The target is endoribonuclease YbeY from Planctomycetota.

Target sequence: MNVLIANQQQRLVVDEERVAAVARQLLTEAGYTQGELSVAVVDDPTIHALNVRHLQHDYPTDVLSFTLLDSPPRIEGEVIVSAETAADNAVDYGWSADSELLLYVIHGVLHLVGYRDKTDDEISEMRAAEARALAAFGVALPSADEARS

Starting binder sequence: GEFLFPLAFNPNSPKASRSFAALEELFFRLEPAKTPDEIRELFEAFVEEVGAFFPVLQRLLLDAFLEAQGYSPEERDEILDIYDEVVAEYRQR

Predicted structure:
């Protein structure tokens, strides 16, 4: 499983080893042992351009996920996250920007492996999986974390 | 307009750094390329050199570069279609 991380912004220092480790753990737990994952940490203008030019999706503008190949045990995907949005939202939720960014990567990878967030039950399952993934890396969701809409 | 994206250089991810450096070189070579076959050969050489990592982000960067060089929307769509075909073919290997 190849996980590559590109940092295309200067707002945050990114803990790339932890981002890669979280992504690998989620992919492995979902039964994927082969493939490639690209994780790009970008600024708001870049992720906005992606939403306008390439996607008319219902996804949050802070995280985009693209399944490029899903042929178990092989998966290939790309997750794109905004560092600026993570830094801004982290203030609102009362935790670190690093934790918010890690949550975006987790959310993106959970989408690649089949989690959805359209119904209340899907949202509940997504939130539980996010909390478990964060806890495995010693991070707890803040008590002020509301349903992300 | 001038296209200026800072490329990510990261000592912990040398493959990512090489991929974006190769993309910048591809942009220089793409300017004199005139035919679909020439363009396809450039994209094929690119994915053979560095693989097809970050294809969605790099597609955005390619589109932005072509726009800055004055390509029409129709010309950009044609070039991006070639890019998509080359990446898809590489991924099937």

None of these binders has been made or tested, so every structure and binding effect here is a prediction.

## Candidate 1

We begin with two substitutions in the binder's third helix, valine 56 to isoleucine and leucine 60 to histidine. Our calculations indicate that the pair favors complex formation.

The longer Ile56 keeps valine's contacts with the target's Phe66, Glu78 and Ile80, and also reaches its His54. His60 holds on to target Leu50 but lets go of Ala49 and Arg53, and the binder's Glu67 loses its salt bridge to that arginine. Fuller packing at 56 may outweigh those losses, though we cannot separate the substitutions. Both go into the template, the design we build on next.

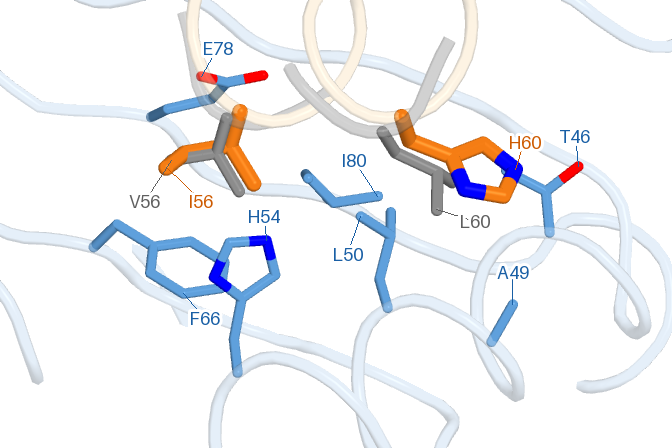
Valine 56 to isoleucine and leucine 60 to histidine near target Leu50, His54, Phe66 and Ile80, with old side chains gray, new ones orange and target residues blue. Throughout, dashed lines are the polar contacts of just the one model drawn; the text counts only contacts that most of the models share.

## Candidate 2

Changing phenylalanine 54 to isoleucine, in the loop before that helix, should make binding much weaker.

Phe54 lies across the target's strand residues Leu4, Ile5, Ala6, Ser38 and Ala40. Isoleucine keeps the backbone hydrogen bond to Ser38 but packs only against Ala6 and Ser38. A branched side chain apparently cannot cover this surface as a flat ring does. We keep the template.

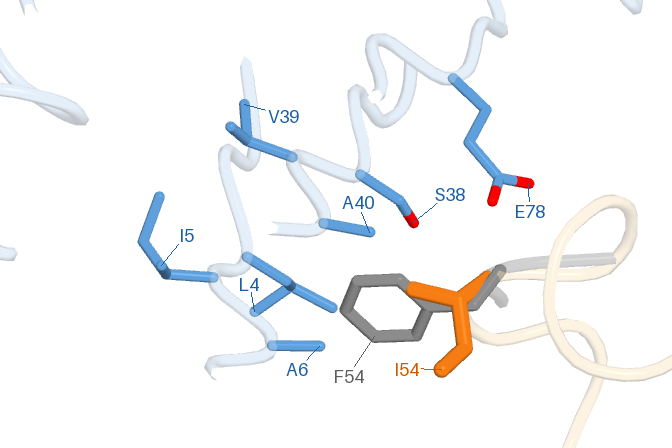
Phenylalanine 54 to isoleucine beside target Leu4, Ala6, Ser38 and Ala40.

## Candidate 3

Next come proline 6 to leucine, proline 55 to valine and arginine 59 to asparagine. In terms of predicted binding, this is a large step backward from the template.

The binder shifts on the target. Its Leu6 finds target Leu50 and Ile80, and its Asn59 meets Arg116, leaving behind a like-charge encounter with Arg53. But Val55 only grazes target Thr67, where proline rested against Leu68. Losing prolines may loosen the backbone, although no single cause is isolated. We discard all three.

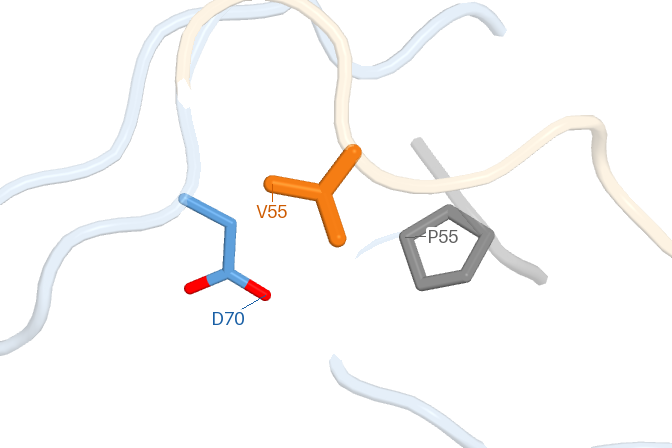
Proline 55 to valine near target Asp70, with the old binder laid onto the new pose.

## Candidate 4

For phenylalanine 54 to methionine with leucine 57 to phenylalanine, our calculations indicate that complex formation is strongly disfavored.

Phe57, in the third helix, extends beyond target Val42 to Ala6, Gln8 and Ala40. Meanwhile the pose moves, and Met54 loses target Leu4, Ile5 and the hydrogen bond to Ser38. A ring at 57 does not seem to replace one at 54, and the template stands.

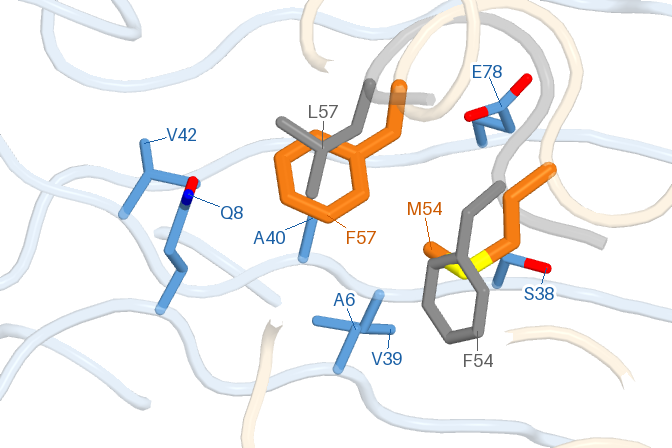
Phenylalanine 54 to methionine and leucine 57 to phenylalanine near target Ala6, Gln8, Ala40 and Val42.

## Candidate 5

Changing leucine 61 to tyrosine, further along the third helix, is expected to tighten binding.

Leucine makes no lasting contact, whereas tyrosine hydrogen-bonds to Gln8 in a target loop. The binder's Arg91 also picks up target Leu69. The likely advantage is a side chain with the reach and the polar tip to engage an amide. Tyr61 joins the template.

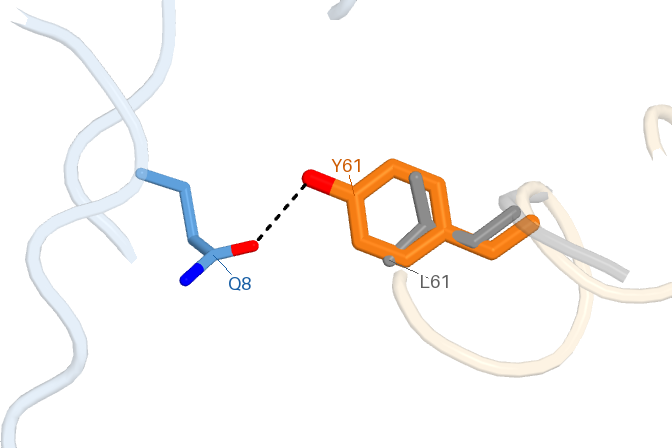
Leucine 61 to tyrosine beside target Gln8.

## Candidate 6

Now we combine phenylalanine 54 to isoleucine with histidine 60 to arginine. For predicted binding, this is a major setback.

No reliable bound arrangement emerges, so we have no new contacts to read. Ile54 is already costly alone, and Arg60 might add repulsion from the target's Arg53. Neither is kept.

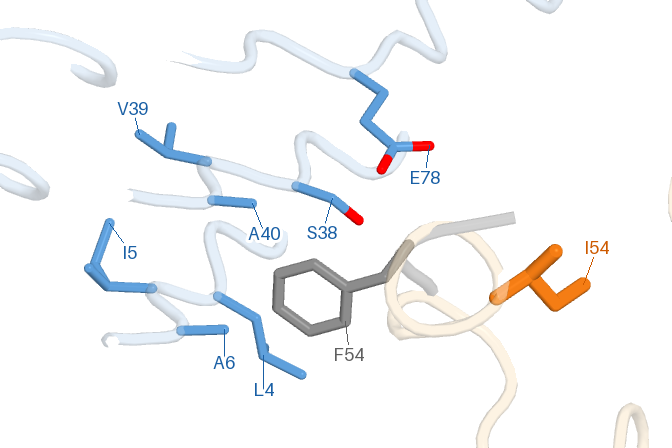
Phenylalanine 54 to isoleucine, laid onto the earlier pose near target Leu4, Ala6 and Ser38.

## Candidate 7

With alanine 16 to aspartate, in the first helix, and phenylalanine 54 to methionine, the calculations weigh heavily against complex formation.

Met54 covers the target's strands broadly this time, but lacks the backbone hydrogen bond to Ser38. Asp16 trades packing against target Leu4 for a hydrogen bond to the Ala6 backbone, and brings negative charge close to target Glu16. Either substitution could be responsible, and we drop both.

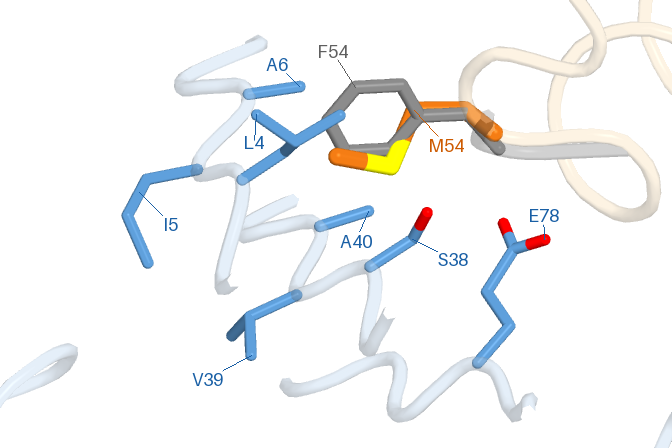
Phenylalanine 54 to methionine among target Leu4, Ala6, Val39 and Glu78.

## Candidate 8

Introducing alanine 8 to arginine, asparagine 10 to methionine and phenylalanine 54 to leucine, all in loops, should weaken binding considerably.

Arg8 finds no stable partner. Met10 gives up asparagine's hydrogen bond to target Glu16 and lies along Gln8 to Gln10. Leu54 stays on target Ser38 and Ala40 but leaves Leu4, Ile5 and Ala6, which again suggests that the ring is missed. The template is unchanged.

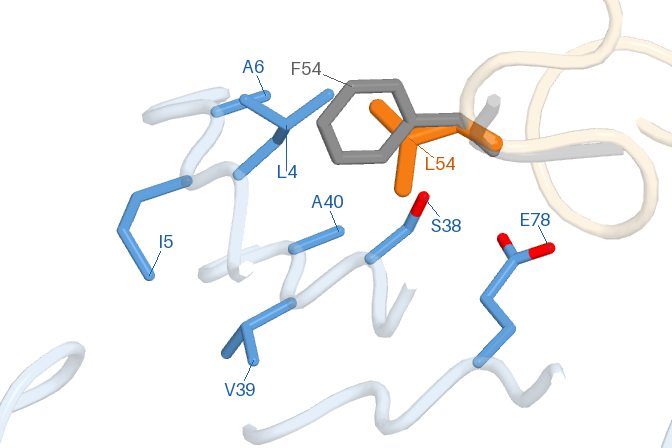
Phenylalanine 54 to leucine near target Leu4, Ser38, Ala40 and Glu78.

## Candidate 9

Take isoleucine 56 to tyrosine together with arginine 91 to serine, in the fourth helix. In predicted binding, the pair falls far behind the template.

The model cannot place this binder with confidence. Tyrosine may be too bulky for isoleucine's seat against target Phe66, Leu68 and Ile80. Serine has neither the charge for arginine's salt bridge to target Glu76 nor its length. We set both aside.

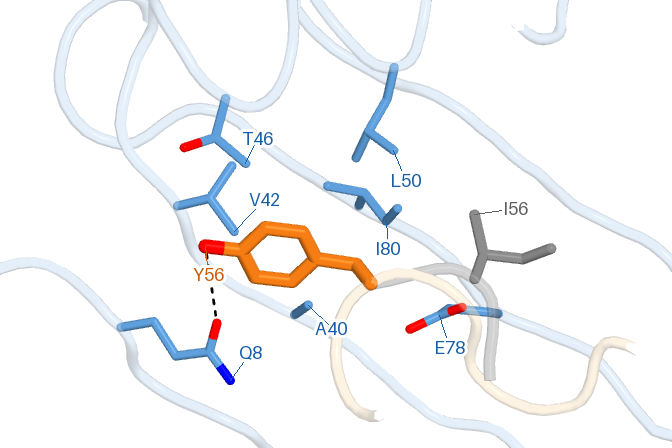
Isoleucine 56 to tyrosine near target Val42, Leu50, Glu78 and Ile80.

## Candidate 10

Here we have phenylalanine 54 to tyrosine, proline 55 to phenylalanine and arginine 91 to leucine. Our calculations indicate that they sharply disfavor complex formation.

Again the binder's placement is uncertain. The substitutions add a hydroxyl at the target's strands, bulk by its Leu68 and a neutral side chain opposite its Glu76. We cannot apportion the effect, and none goes forward.

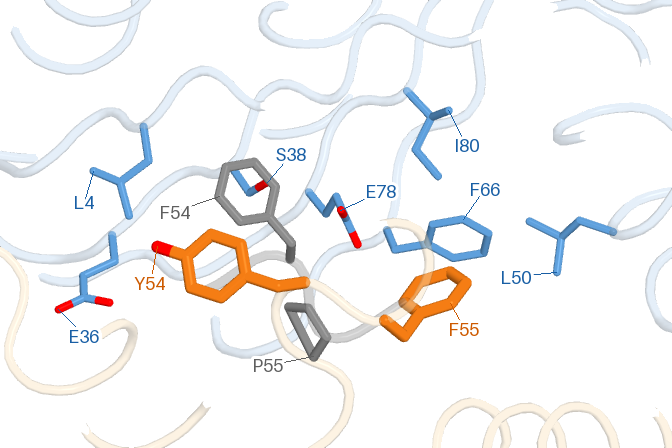
Phenylalanine 54 to tyrosine and proline 55 to phenylalanine near target Leu4, Ser38, Phe66 and Glu78.

## Candidate 11

Adding asparagine 10 to aspartate and histidine 60 to leucine should make little difference to binding.

Leu60 recovers its packing against Ala49 and Arg53 on the target's helix, while Asp10 swaps a hydrogen bond to target Glu16 for a like-charge approach. These effects may cancel, or both may be minor. The template retains Asn10 and His60.

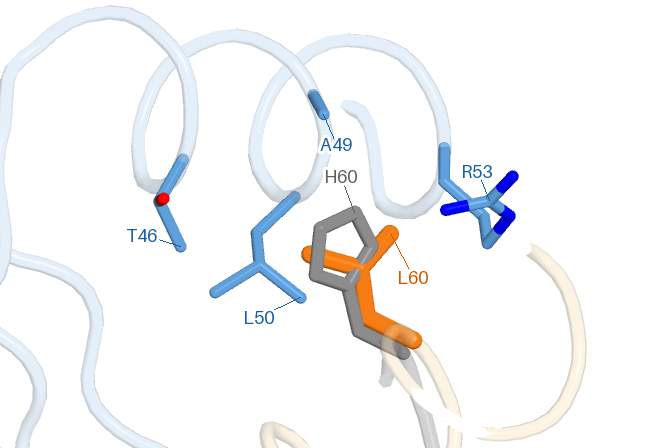
Histidine 60 to leucine beside target Ala49, Leu50 and Arg53.

## Candidate 12

As for proline 55 to alanine on its own, predicted binding takes a long step backward.

Proline packs against target Leu68, and with alanine no convincing complex appears. Proline begins the third helix, so its rigidity plausibly positions the neighboring backbone for hydrogen bonds to target Ser38 and Glu78. That would also fit the candidates carrying valine or phenylalanine here. Pro55 stays.

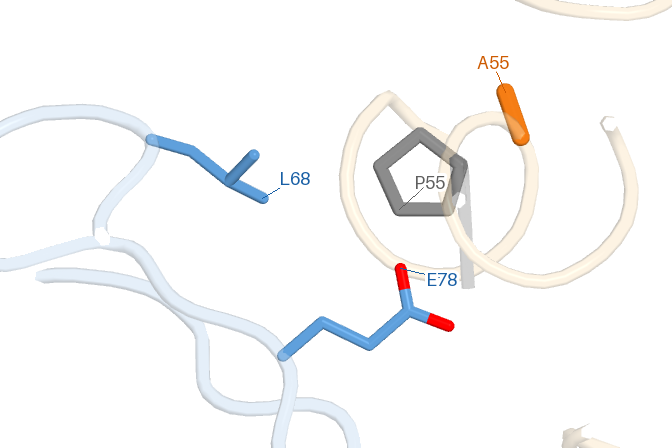
Proline 55 to alanine, laid onto the earlier pose near target Leu68 and Glu78.

## Candidate 13

For phenylalanine 20 to tryptophan, in the first helix, we calculate much less favorable complex formation.

Both rings touch target Ala6 and Gln8, and the only loss is between the binder's Arg91 and target Leu69. The contacts do not explain so large an effect. We retain Phe20.

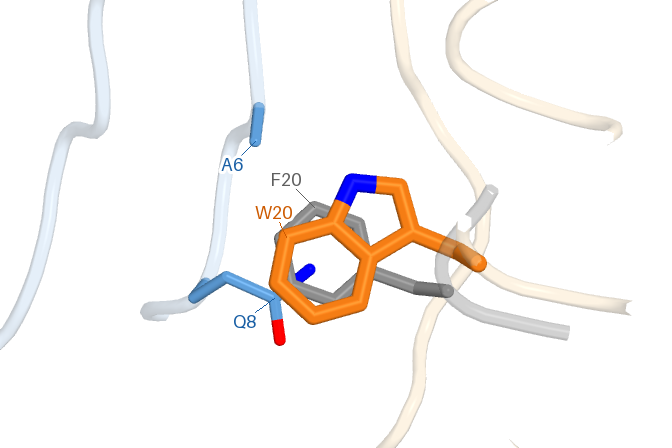
Phenylalanine 20 to tryptophan beside target Ala6 and Gln8.

## Candidate 14

Pairing phenylalanine 54 to isoleucine with arginine 91 to tyrosine should make binding far weaker.

Ile54 again misses target Leu4, Ile5 and Ala40. Tyr91 still touches target Leu68 and Glu76, but forfeits the salt bridge, the Leu69 contact and a backbone hydrogen bond to Arg74. Since Ile54 alone is so unfavorable, tyrosine's share is unclear. The template stands.

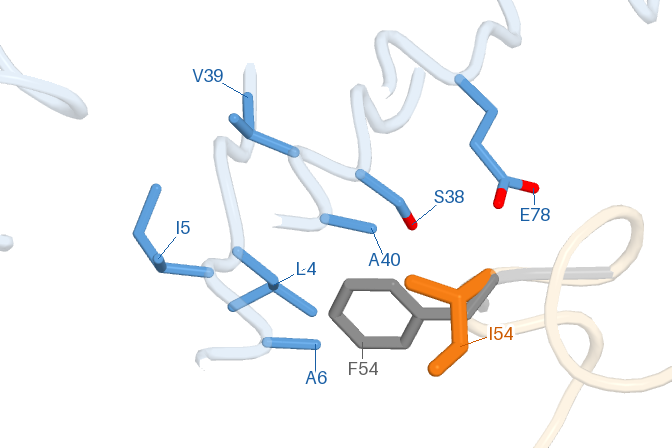
Phenylalanine 54 to isoleucine near target Ala6, Ser38 and Glu78.

## Candidate 15

Consider serine 13 to alanine, lysine 15 to arginine and phenylalanine 53 to proline. In terms of predicted binding, this set improves on the template.

Ala13 loses only glancing contacts. Arg15, in the first helix, forms a salt bridge with target Glu36, where lysine leaned on Leu4. In the loop, Pro53 keeps target Leu4 while releasing Asn2 and Glu36, and neighboring Phe54 gains target Val39. Charge pairing and a stiffer loop could both contribute. All three enter the template.

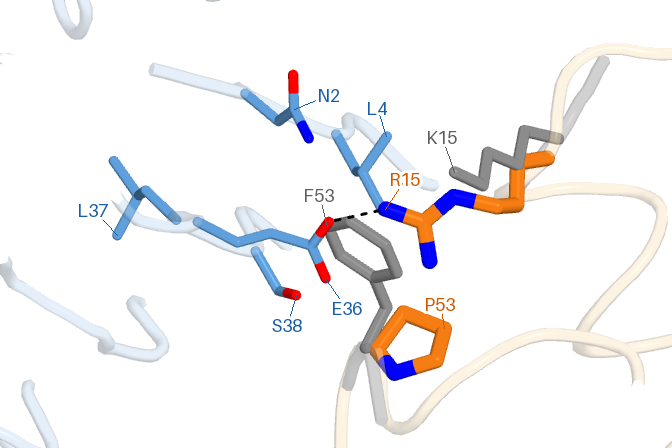
Phenylalanine 53 to proline and lysine 15 to arginine near target Asn2, Leu4 and Glu36.

## Candidate 16

With alanine 16 to serine, phenylalanine 54 to methionine and tyrosine 61 to phenylalanine, our calculations indicate that complex formation is greatly disfavored.

Ser16 gains a hydrogen bond to the target's Ile5 backbone. However, Met54 packs only against target Ala6 and Ser38, and Phe61 touches Gln8 without a hydroxyl to bond to it. Those losses probably dominate, and we keep the template.

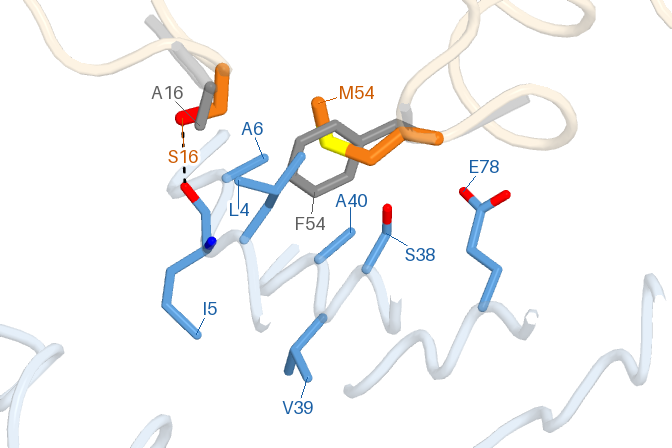
Phenylalanine 54 to methionine and alanine 16 to serine near target Ile5, Ala6 and Ser38.

## What the target wants

The best design is candidate 15, which has a confidently modeled interface and is predicted to bind far better than the starting binder.

Final sequence: GEFLFPLAFNPNAPRASRSFAALEELFFRLEPAKTPDEIRELFEAFVEEVGAPFPILQRHYLDAFLEAQGYSPEERDEILDIYDEVVAEYRQR

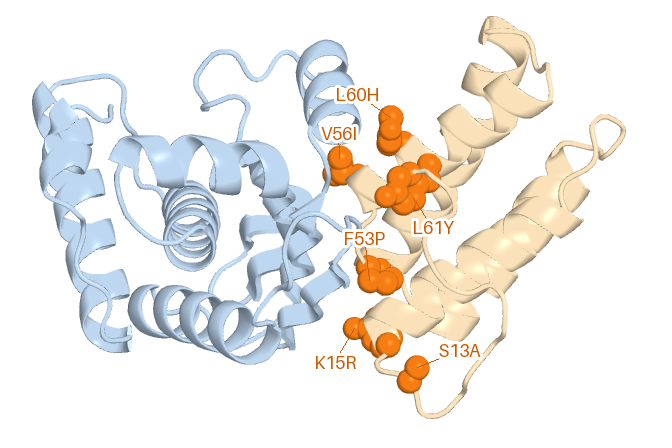
The final complex, with the target pale blue, the binder pale orange and side chains that differ from the start as orange spheres.

The predictions favor a hydrophobic center on the binder: Phe54 spread over the target's strands, a rigid Pro55 against Leu68, and medium-sized aliphatic side chains, Ile56 by Phe66 and Ile80 and Leu57 by Val42. This stretch also makes backbone hydrogen bonds to target Ser38 and Glu78.

Around that center, they favor the binder's Tyr61 bonding to Gln8 and its Phe20 against Ala6 and Gln8. The binder's Arg15 pairs with Glu36, its Pro53 rests on Leu4, and its Arg91 lies along Leu68 and Glu76, though these were never varied alone. Its Asp63 pairs with target Arg53, and histidine or leucine both seem acceptable at 60.

The predictions argue against replacing the binder's Phe54 or Pro55, or enlarging Phe20 to tryptophan. Every candidate that disturbs 54 or 55 fares much worse in the calculations, whatever contacts it gains elsewhere.